# Side-chain swaps in a nanobody against a NIPSNAP domain-containing protein

The target was a NIPSNAP domain-containing protein from a marine sediment metagenome.

Target sequence: MVVYMLTVWYPFNKAQEVTNIVSKYTTFPDFITKWRVFGTAAGKKGVKSYNLIYVQDDKTAEATAYIVRLQQEFTDAVDGYTYKVEILLSMSDMQKAQAVKL

Starting nanobody (VHH), numbered sequentially along the chain: DVQLVESGGGVVQPGGSLRLSCVASGYTLSSYDMGWYRQAPGKEREKVAHIKSDGSTDYADSAKGRFTISRDESKNTVYLQMNSLRPEDTAAYYCRARFSGWPEFYWGQGTLVTVSS

The two are predicted to dock like this:
């Protein structure tokens, strides 16, 4: 299982526009197995949203393309919407990395 | 965390009826878009029916006219009434809760429906 952190920022006055767009996407690809959302206020940047997206191990290319394509919808439609995508390493991934010889 | 428990599956003859239930805990239904999905052996999971927080419904073509999704907020329960069942309706049926306006979602464990003579 691979975990992405999708971090999103948008102005407070754009919150309804963002939720309206999200509501259009009633399903997600089967390779996205879990999605958890946490929000906070980020001062001048408005709303900040942390998104933990859980993906099947062998689907990282597809998941990356899907996530970026989905974010394109928001950046095109919502002025001031920005995002960052990060792949998170598990303790198991860290152990595997330590075993790699250079 | 939200937990969903499906029930009401079983074995039924073609043309029969079943009512599936999905009981939710850890939330109120009014904040969630709910749905039923199914997965037959060797096939991908597919939508059967959705009911949004505002009460509007949407059905897959294979379910229209035979299946009805409904909810009872006092019991935190979503139902799928399945009538005129066919062998091709045989699948594991899953309840899904999606927080309205957000991408966050939860799955139940599933309930098995078998339609055979």
């Amino acid at each position: 299982m691979v975990v992405y952190m999708l971090t999103v920022w948008y102005p407070f006055n754009k919150a309804q526009e963002v939720t309206n767009i999200v509501s259009k996407y009633t399903t997600f690809p089967d390779f996205i197995t879990k999605w958890r959302v946490f929000g906070t206020a980020a001062g001048k940047k408005g709303v900040k949203s942390y998104n933990l997206i859980y993906v099947q191990d062998d689907k990282t290319a597809e998941a990356t393309a899907y996530i970026v394509r989905l974010q394109q919808e928001f950046t095109d439609a919502v002025d001031g919407y920005t995002y960052k995508v990060e792949i998170l390493l598990s303790m198991s991934d860290m152990q595997k990395a330590q075993a790699v010889k250079l | 965390d939200v937990q969903l428990v499906e029930s009401g599956g079983g074995v039924v003859q073609p043309g029969g009826s079943l009512r599936l239930s999905c009981v939710a805990s850890g939330y109120t239904l009014s904040s969630y878009d709910m749905g039923w999905y199914r997965q037959a052996p060797g096939k991908e999971r597919e939508k059967v029916a959705h009911i949004k927080s505002d009460g509007s419904t949407d059905y897959a073509d294979s379910a229209k006219g035979r299946f009805t999704i409904s909810r009872d907020e006092s019991k935190n329960t979503v139902y799928l009434q399945m009538n005129s069942l066919r062998p091709e309706d045989t699948a594991a049926y899953y309840c899904r809760a999606r927080f309205s306006g957000w991408p966050e979602f939860y799955w139940g464990q599933g309930t098995l429906v078998t339609v055979s003579s």

All structures and outcomes here were predicted, and none came from a measurement.

## Round 1: F105→L

The swap F105→L, in the binder's CDR3, scored far below the starting design. The phenylalanine had rested against target F28, I32, T33, K34 and W35, while its backbone hydrogen-bonded to target R36. With leucine, the binder could not be placed reliably. Leucine is also hydrophobic, so the loss suggested that this patch needed the size or flat shape of a ring.

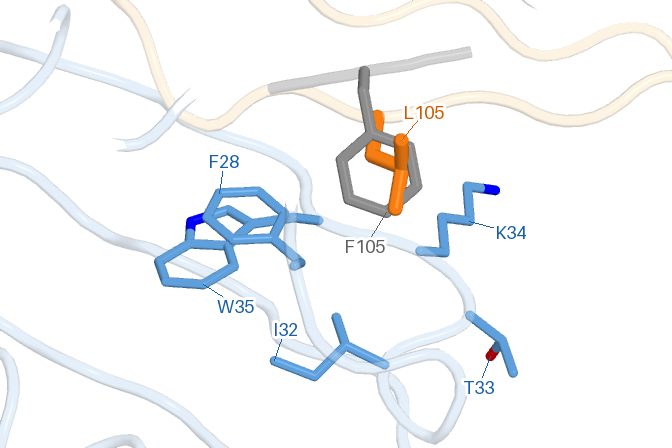
F105→L, with the old side chain in gray, the new one in orange and target F28, I32, T33, K34 and W35 in blue. Each close-up shows one of several predicted models, with close polar atoms joined by dashes; the text follows the consensus of the predictions, so the two can differ.

## Round 2: F105→Y

With F105→Y, the binder was less likely to bind than the starting design, by the model. The phenylalanine's fit among target F28, I32 and W35 gave way to an uncertain arrangement. Tyrosine retains the ring, so its polar hydroxyl may have been unwelcome in this largely nonpolar patch.

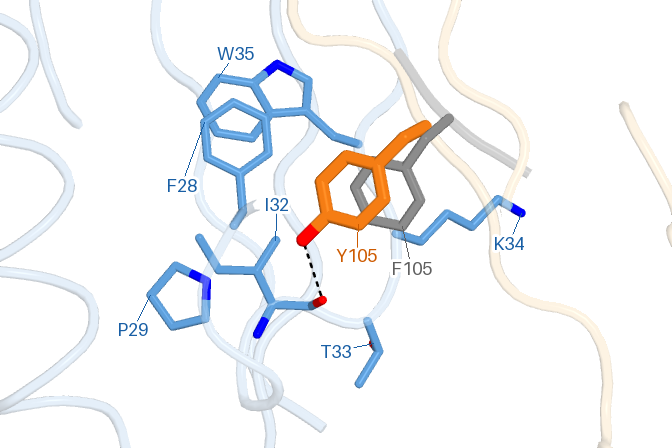
F105→Y beside target F28, P29 and I32 through W35.

## Round 3: R96→L

R96→L, in CDR3, was far superior to the starting design by the score and became the running best. The arginine had hydrogen-bonded to the backbone of target T26, whereas leucine lay against target F28. A nonpolar side chain probably suited that ring better than a flexible, charged one that is costly to bury.

The wider interface also shifted. Binder D1 gained a salt bridge to target K34, binder Y106 reached the same lysine, and binder R45 met target D30. Binder Y37, H50 and P103 lost their respective contacts with target T26's neighbor T27, with T26 itself and with F28.

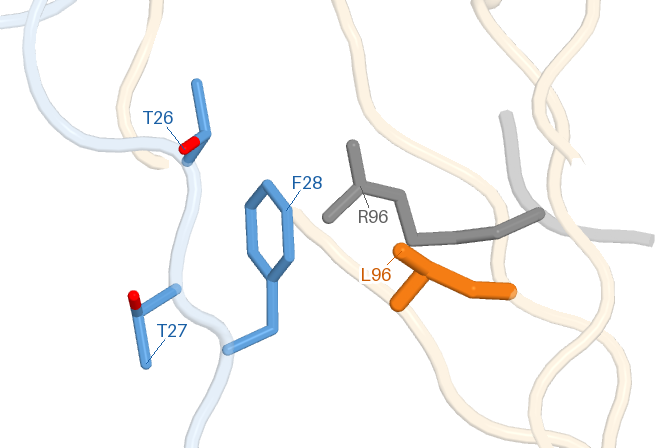
R96→L with target T26, T27 and F28.

## Round 4: F105→L

Repeated in the design carrying L96, F105→L was predicted to be very harmful. Binder F105 now sat against target F28, I32 and W35 and shared a main-chain hydrogen bond with W35. Leucine again left no dependable complex, suggesting that the gain at binder position 96 had not made the ring dispensable.

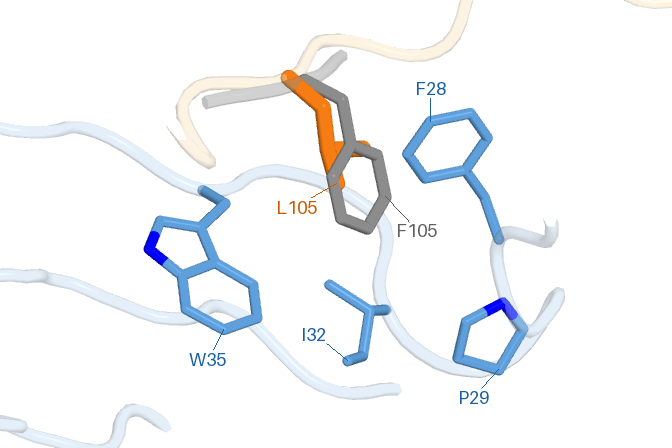
F105→L among target F28, P29, I32 and W35.

## Round 5: F105→I

F105→I scored far below the running best. The ring's contacts with target F28, I32 and W35 had no clear replacement, as the variant's position was uncertain. Isoleucine branches close to the backbone and probably could not cover the same surface.

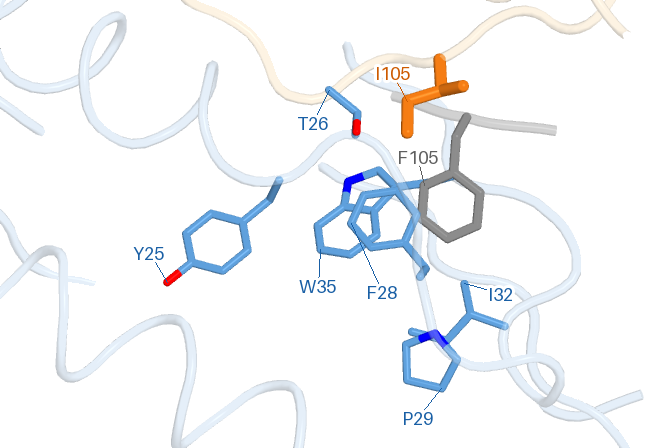
F105→I with target Y25, T26, F28, P29, I32 and W35.

## Round 6: F105→V

By the model, F105→V made the binder much less likely to bind. No reliable binding mode emerged. Valine, smaller still than leucine or isoleucine, was presumably too short to span target F28, I32 and W35 as phenylalanine had.

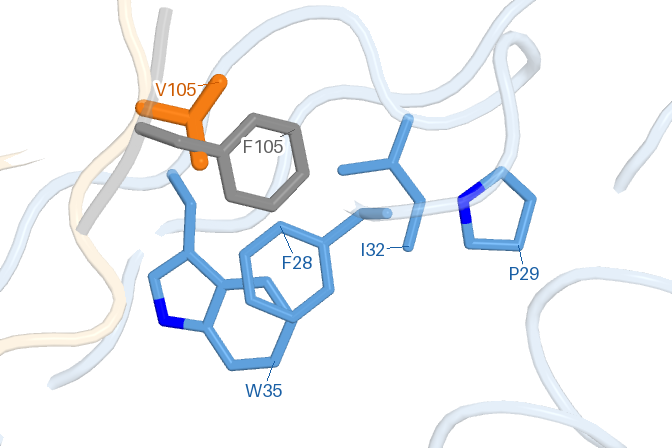
F105→V near target F28, P29, I32 and W35.

## Round 7: G101→W

The CDR3 swap G101→W was far inferior to the running best by the score. Glycine had only grazed the target helix at T19, V22 and S23, and the tryptophan variant could not be positioned with confidence. There may have been no room for an indole, or the loop may have needed glycine's backbone freedom.

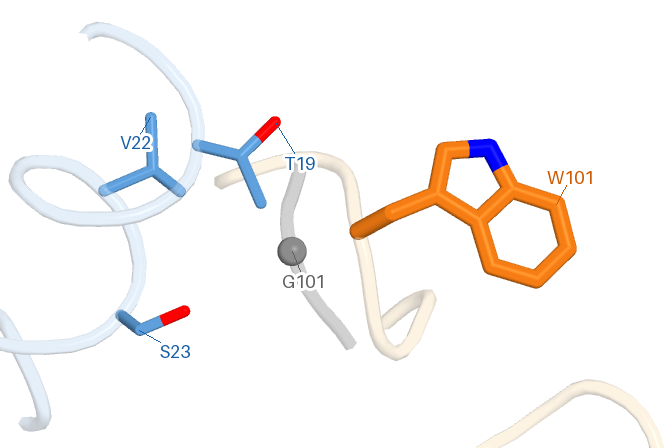
G101→W laid onto the earlier design's pose, with target T19, V22 and S23.

## Round 8: E104→W

Swapping E104→W in CDR3 was predicted to be very harmful. The glutamate had leaned on V37 in a target strand, and with tryptophan the complex became ill defined. Although a valine neighbor might seem to invite a hydrophobic partner, the rigid indole was perhaps too bulky.

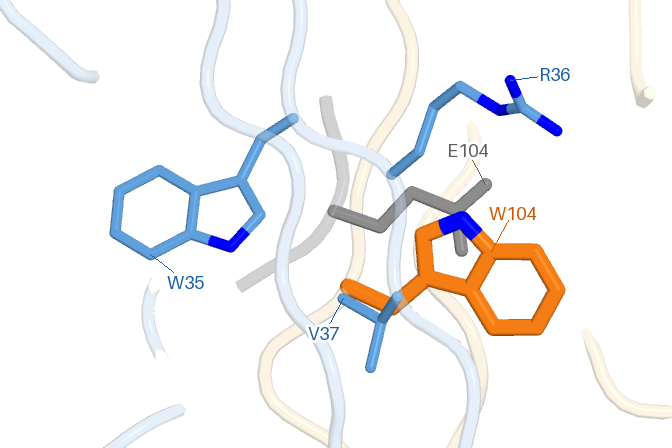
E104→W alongside target W35, R36 and V37.

## Round 9: F105→Y

F105→Y, this time with binder L96 present, scored below the running best. Tyrosine preserved the contacts with target F28, I32 and W35 and the main-chain bond to W35. It added a hydrogen bond to the backbone of target P29, and binder E104 gained contact with target R36. These contacts did not explain the decline, though stripping water from the hydroxyl may have cost more than the new bond returned.

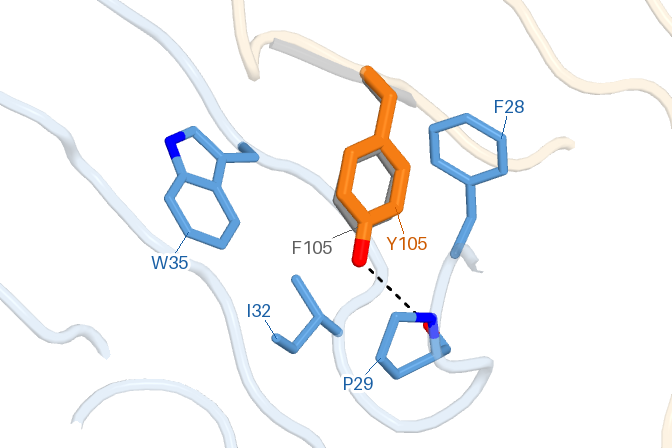
F105→Y with target F28, P29, I32 and W35.

## Round 10: R98→I

R98→I, in CDR3, left the design much less likely to bind, by the model. The arginine had hydrogen-bonded to the backbone of target V22 and Y25 while lying against target F28. Isoleucine has neither that reach nor side-chain donors, which probably explained why the variant found no trustworthy placement.

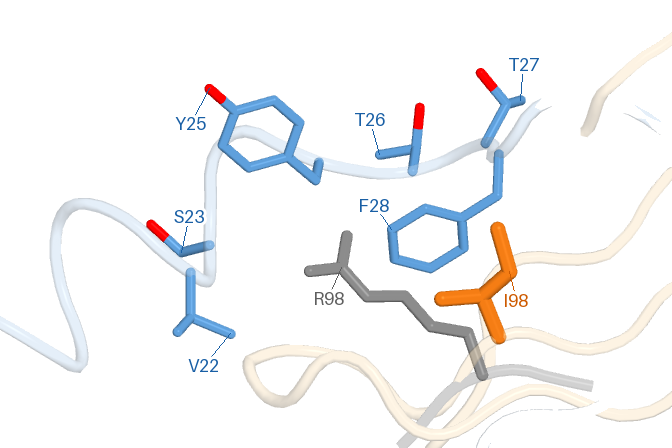
R98→I beside target V22, S23 and Y25 through F28.

## Round 11: G101→L

The G101→L variant scored far below the running best. Glycine's light touch on target T19, V22 and S23 gave way to an unresolved interface. That leucine suffered as tryptophan had was consistent with either tight space by the helix or a loop shape dependent on glycine.

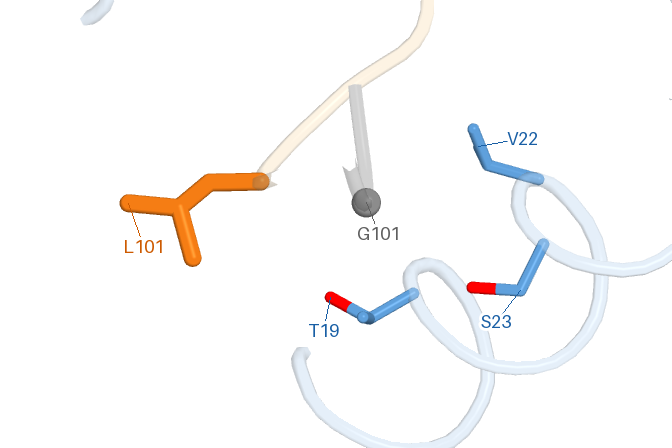
G101→L superimposed on the earlier design's pose, near target T19, V22 and S23.

## Round 12: L96→I

L96→I was inferior to the running best by the score, so leucine stayed. Both isomers touched target F28, and the contacts therefore did not account for the difference. Branching nearer the backbone may have made the fit less comfortable.

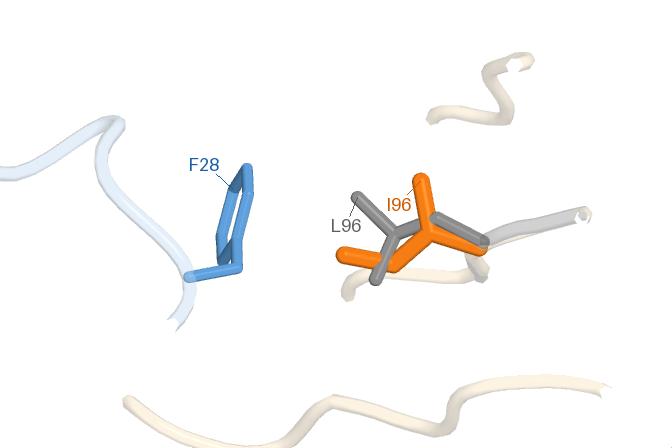
L96→I next to target F28.

## Round 13: M34→V

M34→V, in the binder's CDR1, was predicted to be helpful and joined L96 in the running best. Neither methionine nor valine made lasting contact with the target. Elsewhere, binder V2 gained a hydrogen bond from its backbone to target K34 and a contact with target R36. The effect was presumably indirect, perhaps through altered packing within the nanobody.

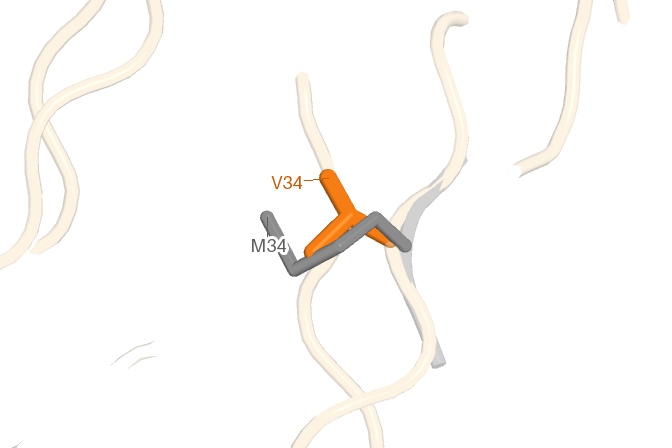
M34→V, with no target residue close enough to be drawn.

## Round 14: Y106→R

With Y106→R in CDR3, the design scored far below the updated running best. Tyrosine had lain against target K34 and R36, and the arginine variant yielded no credible complex. Placing a positive charge beside these basic residues probably caused repulsion, in addition to removing an aromatic surface suited to their long side chains.

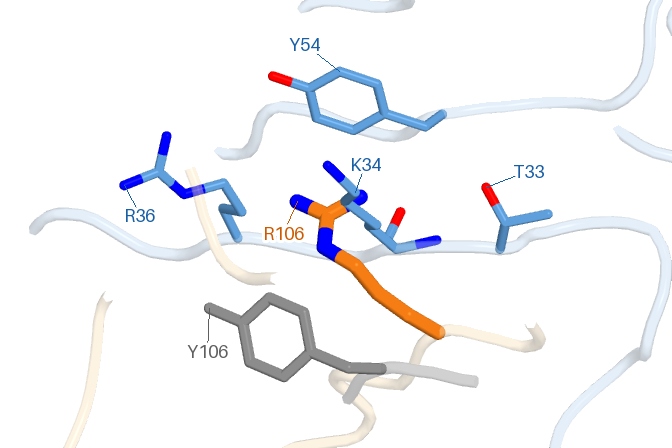
Y106→R laid onto the earlier design's pose, with target T33, K34, R36 and Y54.

## Round 15: F105→I

Tried in the binder carrying L96 and V34, F105→I was far inferior by the score. Phenylalanine had still engaged target F28, I32 and W35, and isoleucine again left the binding mode undetermined. The apparent need for the ring thus persisted after the CDR1 swap.

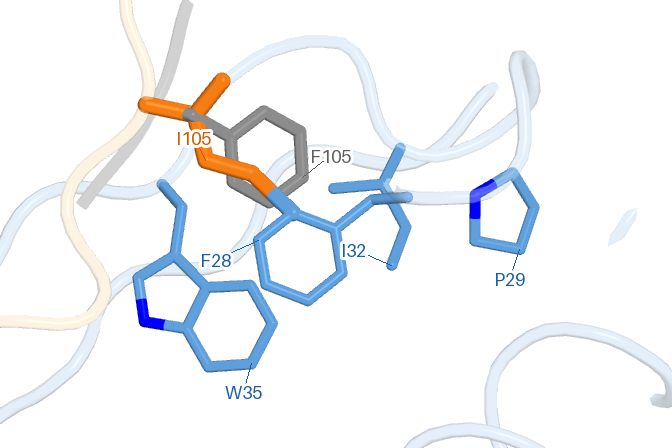
F105→I among target F28, P29, I32 and W35.

## Round 16: L96→I

L96→I, now alongside binder V34, was predicted to be very harmful. Leucine had rested on target F28, but unlike in round 12, isoleucine gave no reliable placement. Both comparisons suggested that shape mattered here as well as hydrophobicity.

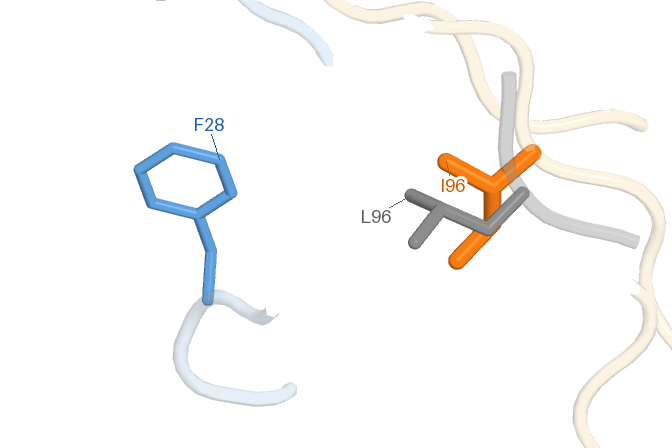
L96→I shown with target F28.

## Round 17: W102→S

The CDR3 swap W102→S made the binder more likely to bind, by the model, and was carried forward. Tryptophan had pressed against target V37, whereas serine only brushed target V22 and V37. Lighter contact did not by itself explain the gain. A small polar residue may have relieved crowding or let the loop settle more easily.

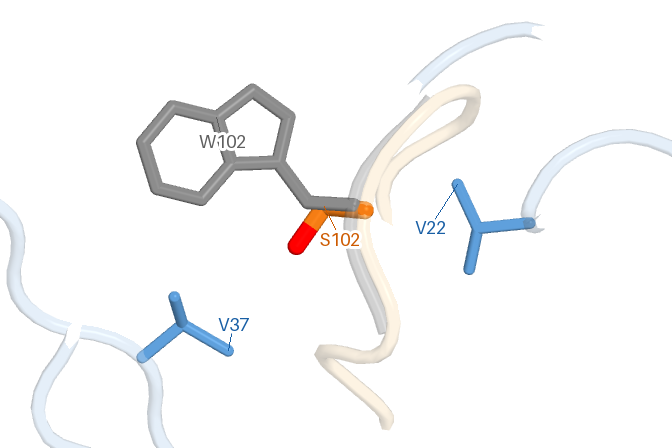
W102→S near target V22 and V37.

## The best design and what the target favors

The best design combined R96→L, M34→V and W102→S. It scored far above the start, and its interface was predicted with confidence.

Final sequence: DVQLVESGGGVVQPGGSLRLSCVASGYTLSSYDVGWYRQAPGKEREKVAHIKSDGSTDYADSAKGRFTISRDESKNTVYLQMNSLRPEDTAAYYCLARFSGSPEFYWGQGTLVTVSS

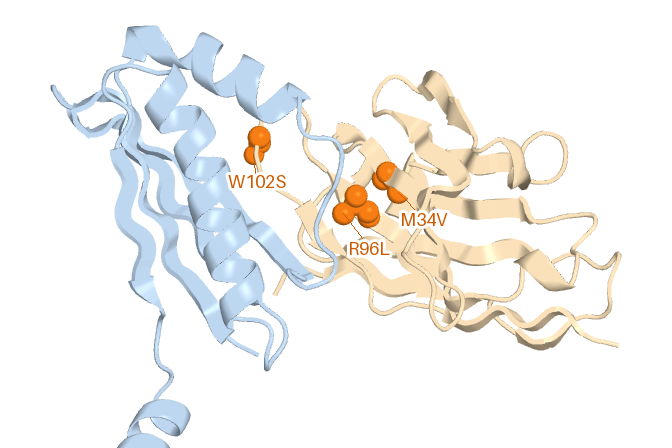
The whole final complex, with the target in pale blue, the binder in pale orange and the side chains changed by M34→V, R96→L and W102→S as orange spheres.

The predictions favored an interface built around target F28 and the nearby strand. Binder position 105 did best as phenylalanine, covering target F28, P29, I32 and W35. Position 96 did best as leucine against target F28, and position 98 as arginine, whose side chain reached the backbone of target V22 and Y25.

Target K34 and R36 were met by the binder's acidic D1, aromatic Y106 and V2, while binder P103 and E104 adjoined target V37. The binder's framework W107 also lay against target F28 and hydrogen-bonded to the backbone of target P29 and T33, although it was never varied.

The predictions also favored small residues at binder positions 101 and 102, glycine and serine, and valine at position 34, away from the interface. They disfavored aliphatic residues or tyrosine at 105, isoleucine at 96 or 98, bulk at 101, tryptophan at 104, and arginine at 96 or 106.